Our target is a protein from Pleosporales annotated as "Tat pathway signal sequence".

The target's sequence: MFFLAGRSSPKRCPETWFPSIGEHAPIDAVRFHGNLEYASPFKGPPSQEVDEAWDRIAPLGVISISEEAYGGLNASKHAVKVPPEAGTGYMAVFEGIHLVHCVRSLWETTYPTYYTAQHTMSIQNPAEWHAHLDHCADILRQKLMCDADAHLITYNWIKNHYAPKPNFNVQHQCRNYERLLDITAKQKIDGGKFENGWILRPLDRPVVEFDQPPFESDADG

The starting minibinder: MSFEEMFAEYLRELKRLAKEHGKNAREVERVFEDFGLMGLQRSENEEEAKEFLDRLFRMLLDYILEK

Predicted complex (target, then binder):
Amino acid sequence: MFFLAGRSSPKRCPETWFPSIGEHAPIDAVRFHGNLEYASPFKGPPSQEVDEAWDRIAPLGVISISEEAYGGLNASKHAVKVPPEAGTGYMAVFEGIHLVHCVRSLWETTYPTYYTAQHTMSIQNPAEWHAHLDHCADILRQKLMCDADAHLITYNWIKNHYAPKPNFNVQHQCRNYERLLDITAKQKIDGGKFENGWILRPLDRPVVEFDQPPFESDADG
Amino acid sequence: MSFEEMFAEYLRELKRLAKEHGKNAREVERVFEDFGLMGLQRSENEEEAKEFLDRLFRMLLDYILEK
């Protein structure tokens, strides 16, 4: 009875392809801290403390997911499996964590006098630099348009201000991001030669190959 | 030396030198990881991956040493 009674997803973008996520990372009411003058560990000027804060929420995040979870994704055929010596299952990353990494990457470009290694890359490898950041901006654009957030920013009269000021402290229904980080930590591919989540082509067995990551989930290679 | 061993050794050395020369080691590590992963994903074989990693290492080394 309780399994079948299942809670519906929020009305935006239902998550039917990963049905257990609602139990592990529930949705709660959250009011954004949106005033321009609010301090945040994620705002500049950059510092070691700001860098550490971003490190905590934007890990590489490569995990192993079960056959059952993979089967529910409507993902491409022949996804990469974790090698037998590192475990069982399929190589994956939470899209939401990757999107936060993209935000971080774009934000850092606005502080080239602090992120000087990245600035050097922008000069010495501009094509690869822009390819990475263009991808970051474009995948964020796609996700934001997909979500089509219809919450509204309203305005307030503020003392000693002639014009209305926007109130960015909007209430949202948010999945608990910290639980995604917890799942990532528990299911990450084991350390040793895989500590950065890098899985290399096996030399001792054939794999099914594509020319590029396939757009269609039923492509055969 | 395998690609994994080469990656780990280069990263360790870049972090050490960044600290020694007053550069942000966390940033250097992230740049090496991000662009190293891009190079690995674009490489057709281990030799190409190693060549890319070596170019990236030398570029970051020059940055650290202010060449």

Every structure and outcome here is computed rather than measured, with each mutation's effect inferred from how a model rates the predicted interface.

We begin with E4Q and L37G. The binder's Glu4, in its first helix, rests against the target's Lys193 and Leu200, while Leu37, in its second, lies on the target's Trp198. Given these mutations, the model expects improved binding, and this mutant becomes the working design. Gln4 keeps the same neighbours, Gly37 hardly reaches Trp198, and the binder's Asp34 settles against the target's His132. Shedding a side chain may let the helix sit more comfortably, but we cannot credit either mutation alone.

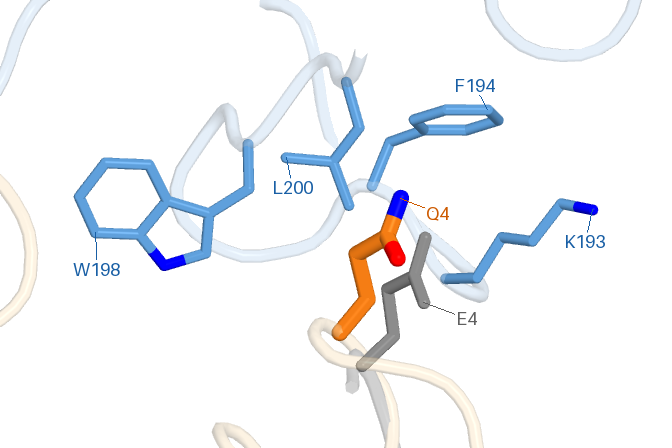
E4Q beside the target's Lys193, Trp198 and Leu200, with the old side chain gray, the new one orange and target residues blue. Only one of the repeated predictions is pictured each time, with dashes for its possible hydrogen bonds; the text goes by what most predictions agree on, which may be fewer bonds.

Now a change is made in the second helix: E27D. Glu27 lies against the target's Tyr115, Ala117 and Gln118 and hydrogen-bonds to the backbone of Thr116, Ala117 and Gln118. The predicted outcome is an improvement, so we carry it forward. Asp27 keeps those backbone bonds with a side chain one carbon shorter. The binder's Arg30 gains a hydrogen bond to the target's Ser105 and its Phe35 reaches His132, though its Asn24 loses a bond to Asp51. A carboxylate suits backbone NH groups, and the shorter one probably holds them with less flexibility.

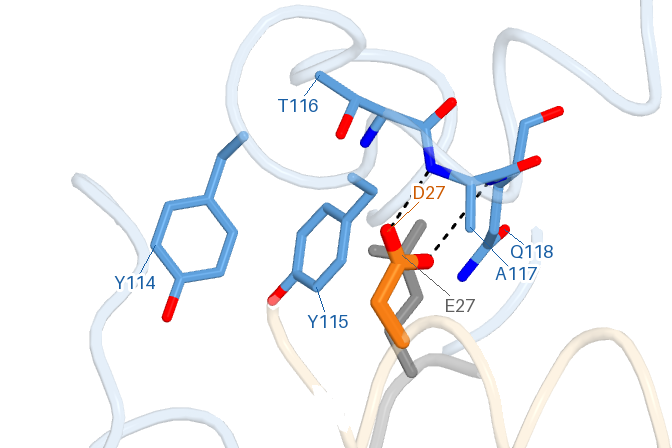
E27D beside the target's Tyr114 through Gln118.

Let's talk about D34G. The binder's Asp34 only grazes the target's His101, Ser105 and His132. The mutation is predicted to hurt binding, so we keep the aspartate. Gly34 makes no lasting contact, and despite some gains elsewhere, Arg30 loses the target's Ser105 and Phe35 loses His132. Glycine may loosen this stretch of helix, though the earlier mutant containing Gly37 shows that it is not unwelcome everywhere.

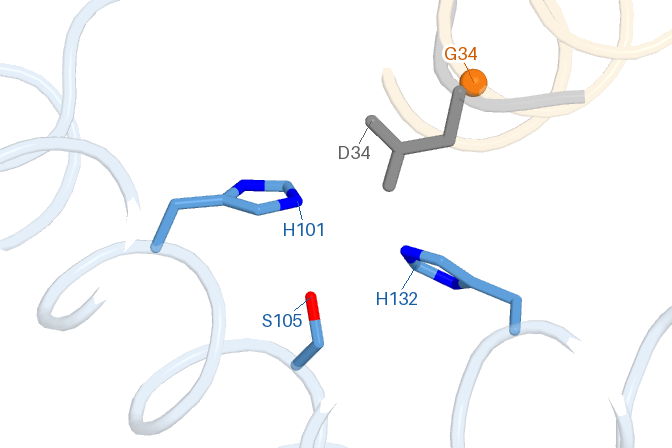
D34G near the target's His101, Ser105 and His132.

Next is E66S, at the binder's tail, where Glu66 has no regular partner on the target. In comparison to the working design, this mutant shows essentially no change in predicted affinity, and we leave it behind. Ser66 finds no partner either. The binder's Gln4 picks up the target's Trp198, but the tail itself seems too remote to matter.

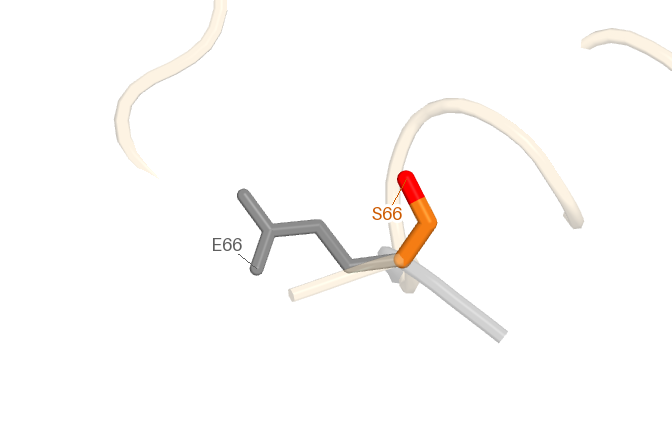
E66S, with no target residue close enough to be drawn.

We move to the third helix for F52Y. In the working design, Phe52 has no consistent contact with the target. With tyrosine here, the model expects stronger binding, and we adopt it. Tyr52 leans against the target's Glu128 and hydrogen-bonds to it. The added hydroxyl is a natural donor for a carboxylate, which plausibly explains the gain in this setting.

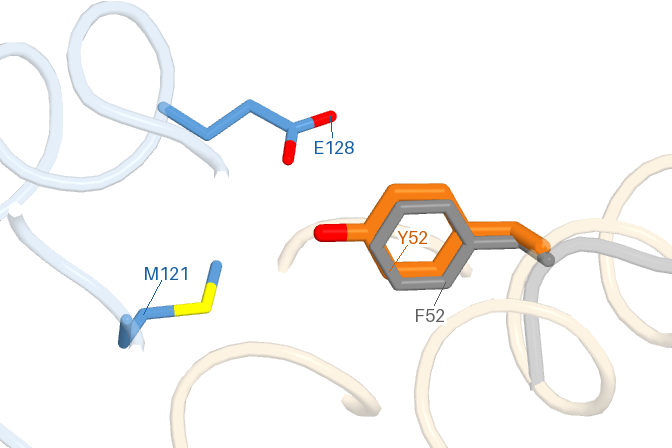
F52Y near the target's Met121 and Glu128.

Further along that helix, a change is made at Leu60, which just brushes the target's Ala117: L60I. The computed result is a decline in binding, so leucine stays. Ile60 has no dependable contact with the target. So light a touch hardly explains the loss; isoleucine branches close to the backbone and may fit this helix less well.

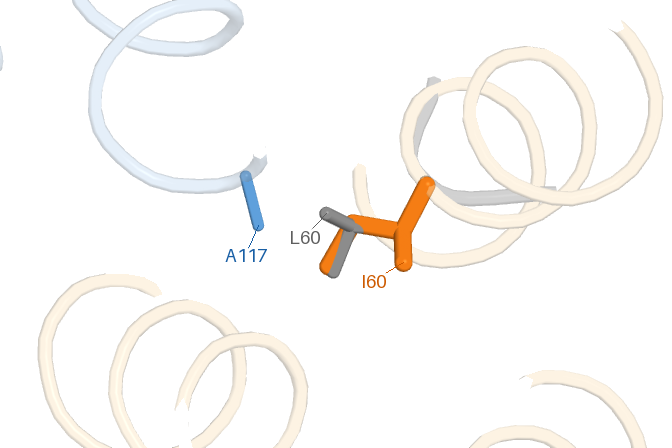
L60I near the target's Ala117.

Let's take F35H together with R42Y. The binder's Phe35 nestles among the target's Met121, Trp129 and His132, while Arg42 skims Glu128 and Ala131. The pair is predicted to hurt binding badly, and we keep neither. His35 still meets Met121 and Trp129 but trades His132 for Glu128, and Tyr42 holds on to nothing. I suspect the cost comes from putting a polar ring in a largely hydrophobic patch, though the two mutations are not separated.

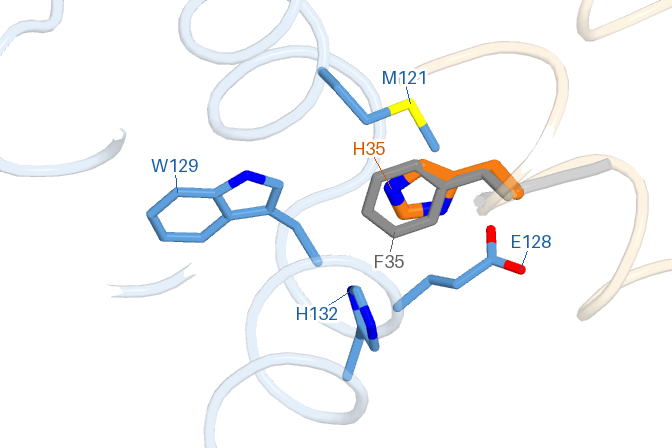
F35H among the target's Met121, Glu128, Trp129 and His132.

Now consider L40P and Y63W. The binder's Leu40 sits against the target's Trp198 and Leu200. Its Tyr63 lies along Thr116, Ala117 and Thr120, hydrogen-bonding to Thr116 and the backbone of Ala117. Compared with the working design, this mutant shows a large loss of predicted affinity and is discarded. The model cannot place the binder reliably, so there are no new contacts to interpret. Proline tends to disrupt helices, and tryptophan is bulkier than tyrosine and lacks its hydroxyl; either could be responsible.

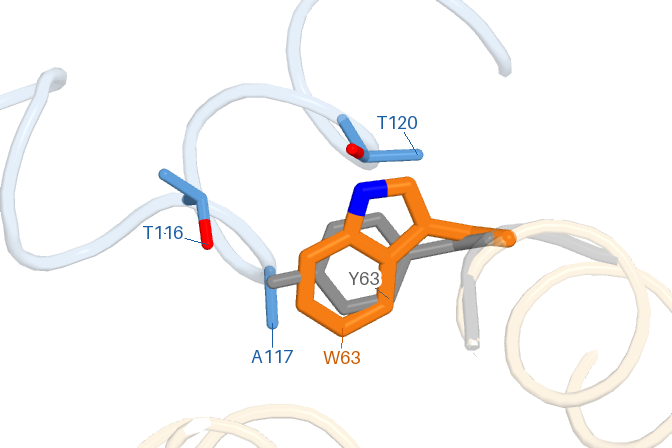
Y63W with the target's Thr116, Ala117 and Thr120.

The next mutant combines F32L and L40Y. Phe32 does not engage the target, while Leu40, as we saw, meets its Trp198 and Leu200. Given this pair, the model expects binding to be about the same, and the working design stands. Leu32 stays clear of the interface. Tyr40 keeps both hydrophobic neighbours and adds a hydrogen bond to the target's Ile199 backbone, while the binder's Phe7 loses touch with Asn196. There seems to be room for a ring at position 40, with no evident net benefit.

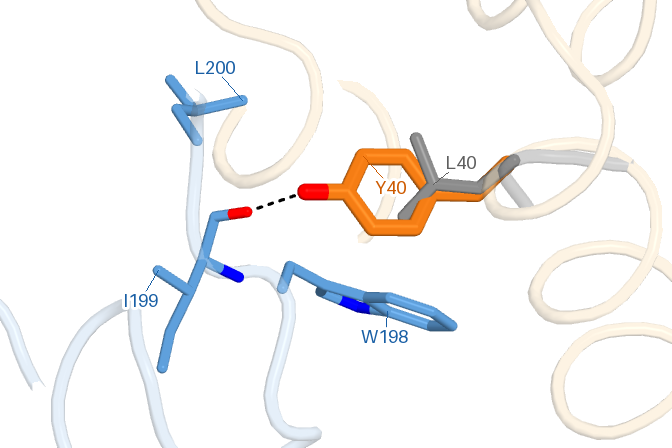
L40Y beside the target's Trp198, Ile199 and Leu200.

Three changes are now made together: F3I, R30Q and L56M. The binder's Phe3 rests on the target's Trp198, and Leu56 lightly touches Met121. Arg30 forms a salt bridge with the target's Glu108 and a hydrogen bond with Ser105, while lying against the like-charged Arg104. The predicted outcome is a decline, so all three are dropped. Ile3 shifts to Leu200, Met56 makes fuller contact with Met121, and Gln30 retains only a hydrogen bond to Glu108. Losing the salt bridge or the aromatic contact with Trp198 could account for the decline.

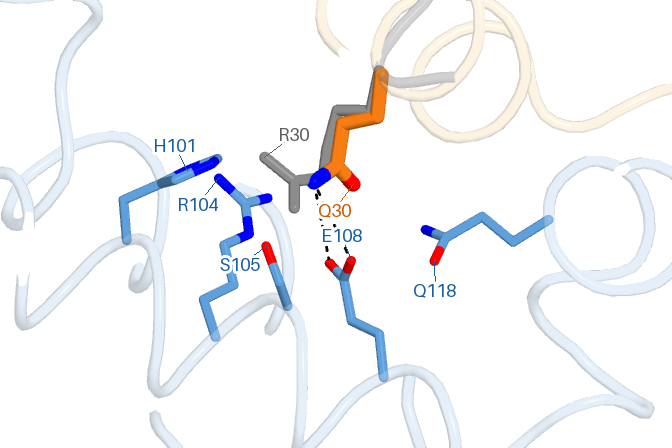
R30Q near the target's Arg104, Ser105 and Glu108.

Let's look at Y63D on its own. Recall that Tyr63 covers the target's Thr116, Ala117 and Thr120 and hydrogen-bonds to the first two. The mutation is predicted to weaken binding, and tyrosine stays. Asp63 touches and hydrogen-bonds to Thr120, but no longer reaches Thr116 or Ala117. This site apparently values tyrosine's particular shape, a flat ring with a hydroxyl at its far end.

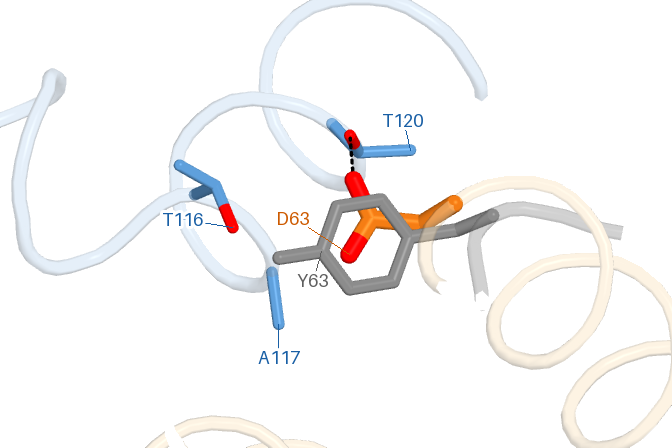
Y63D beside the target's Thr116, Ala117 and Thr120.

Here we have D27N with R42Q. The binder's Asp27 touches the target's Tyr115 and Ala117 and bonds to the backbone of Thr116 and Ala117; Arg42 is at the fringe of Glu128 and Ala131. Relative to the working design, the mutant shows lower predicted affinity, and we pass it over. Asn27 keeps only Tyr115, Gln42 just grazes Glu128, and Arg30 loses the target's Ser105. A neutral amide is a weaker acceptor than a carboxylate, which may explain the lost backbone bonds, although R42Q could also contribute.

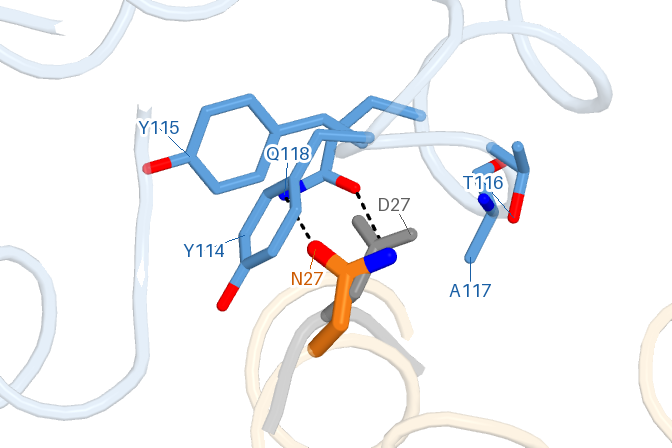
D27N beside the target's Tyr114 through Gln118.

D27N now appears with R30K and L40F. In the working design, Asp27 holds the target's backbone at Thr116 and Ala117, Arg30 engages Arg104, Ser105 and Glu108, and Leu40 meets Trp198 and Leu200. Given these three mutations, the model expects greatly diminished binding, so none is kept. Yet Asn27 retains the backbone bonds this time, Lys30 keeps the salt bridge and hydrogen bond, and Phe40 has the same neighbours. The contacts do not explain the drop. If asparagine is to blame in both mutants, its missing charge is a better suspect than missing bonds.

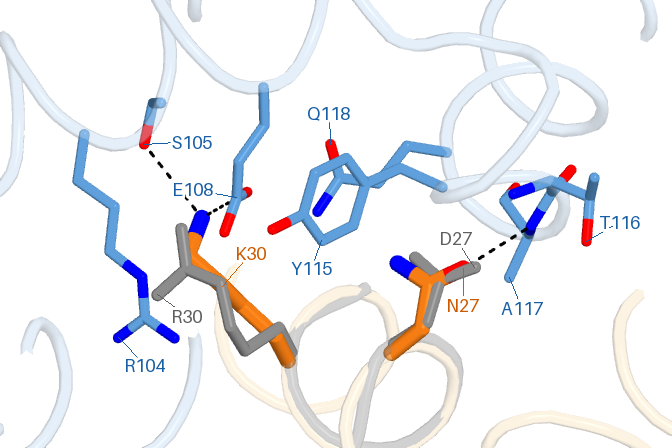
D27N and R30K near the target's Arg104, Ser105, Glu108 and Tyr115 through Gln118.

Changes are next made in all three helices: Q4N, R42N and Y52I. The binder's Gln4 lies against the target's Trp198 and Leu200, Arg42 skims Glu128 and Ala131, and Tyr52 hydrogen-bonds to Glu128. The predicted outcome is an improvement, and this becomes the working design. Asn4 tucks against Gly197 and Trp198 and hydrogen-bonds to the Trp198 backbone. Neither Asn42 nor Ile52 keeps hold of the target, and the binder's Phe35 gains Glu128 as its Met38 loses His132. The new backbone bond is an appealing explanation, but it is not isolated. Notice that Tyr52's bond, helpful as it seemed, is dispensable in this combination.

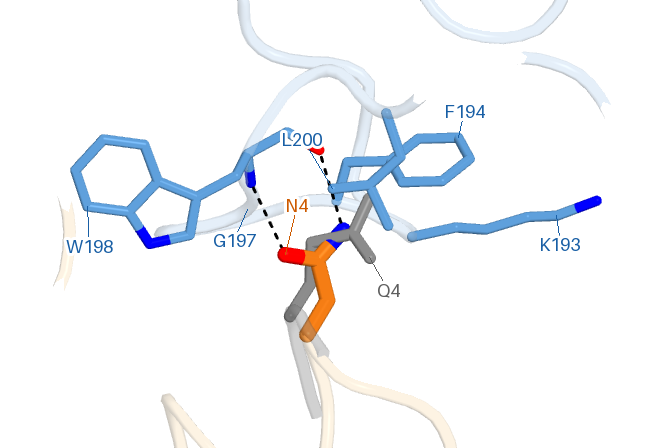
Q4N near the target's Gly197, Trp198 and Leu200.

Let's turn to V31L. The binder's Val31 fits against the target's Ala117, Gln118 and Met121. The mutation is predicted to hurt binding, so we keep valine. Leu31 has the same neighbours, but the binder's Asp27 loses its hydrogen bond to the Gln118 backbone. The larger side chain probably crowds a snug site, one helical turn from that aspartate.

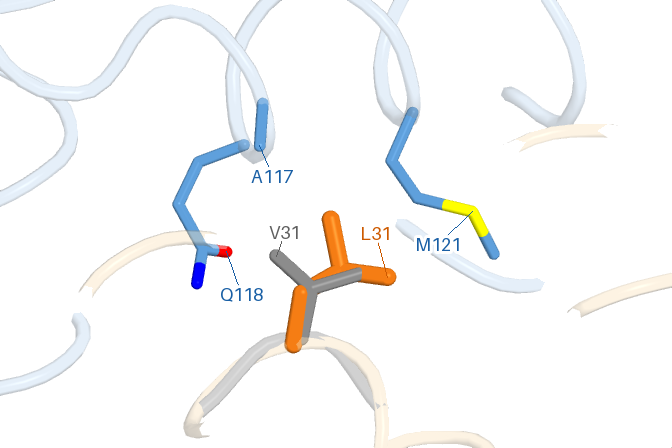
V31L against the target's Ala117, Gln118 and Met121.

E33K reverses the charge of Glu33, which only brushes the target's Trp198. Against the working design, this mutant shows no real change in predicted affinity and is not adopted. Lys33 brushes Trp198 just as lightly, so charge seems unimportant here. Asp27 again loses its bond to the target's Gln118 backbone, which warns us that this loss alone may not explain the V31L result.

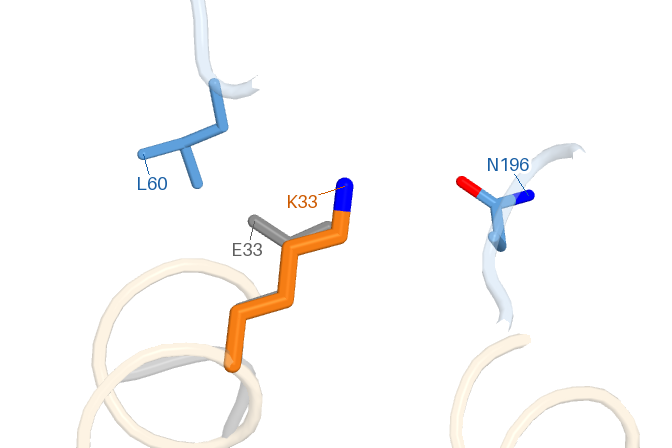
E33K with the target's Leu60 and Asn196.

Consider N24I, in the loop before the binder's second helix, where Asn24 makes glancing contact with the target's Asp51 and Tyr114. With isoleucine here, the model expects weaker binding, and asparagine stays. Ile24 does settle against Tyr114, so the contacts offer little explanation. Asparagine can adopt turn shapes and cap helices in ways isoleucine cannot, which may matter more.

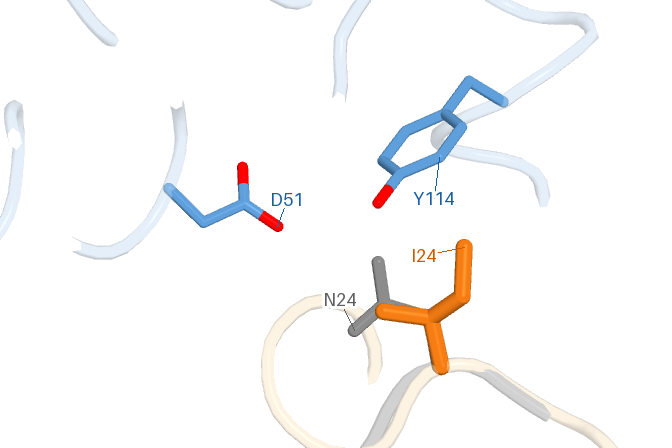
N24I near the target's Asp51 and Tyr114.

The best design overall is therefore the mutant that brought in Q4N, R42N and Y52I. Relative to the start it carries E4N, E27D, L37G, R42N and F52I, and it is predicted to bind far better, with a confidently modelled interface.

Its sequence: MSFNEMFAEYLRELKRLAKEHGKNARDVERVFEDFGGMGLQNSENEEEAKEILDRLFRMLLDYILEK

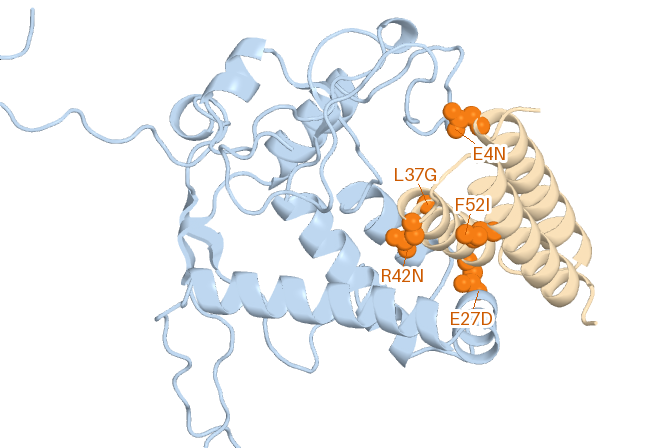
The final complex, with the target pale blue, the binder pale orange and side chains that differ from the start as orange spheres.

So what does this target want from a binder? Around its Tyr115 to Met121, the predictions favor a short carboxylate at binder position 27 to grip the backbone, a compact valine at 31 and a tyrosine at 63, each supported by a single mutation. The modelled interface also has Met59 against the target's Met121 and Gln124, and Arg26 paired with its Asp55, though neither was varied.

With less certainty, because the mutations came in groups, the predictions favor arginine at 30 facing the target's Ser105 and Glu108, and phenylalanine at 35 against its Met121 and Trp129. Around the target's Trp198 and Leu200, the preferred design places hydrophobic side chains at 3, 7 and 40, with asparagine at 4 bonding to the backbone.

Binder positions 33 and 66 look tolerant, and 37, 42 and 52 need no firm contact with the target. The predictions argue against glycine at 34, isoleucine at 24 or 60, extra bulk at 31 and aspartate at 63. More tentatively, they suggest avoiding a neutral amide at 27, a polar ring at 35, proline at 40 and tryptophan at 63.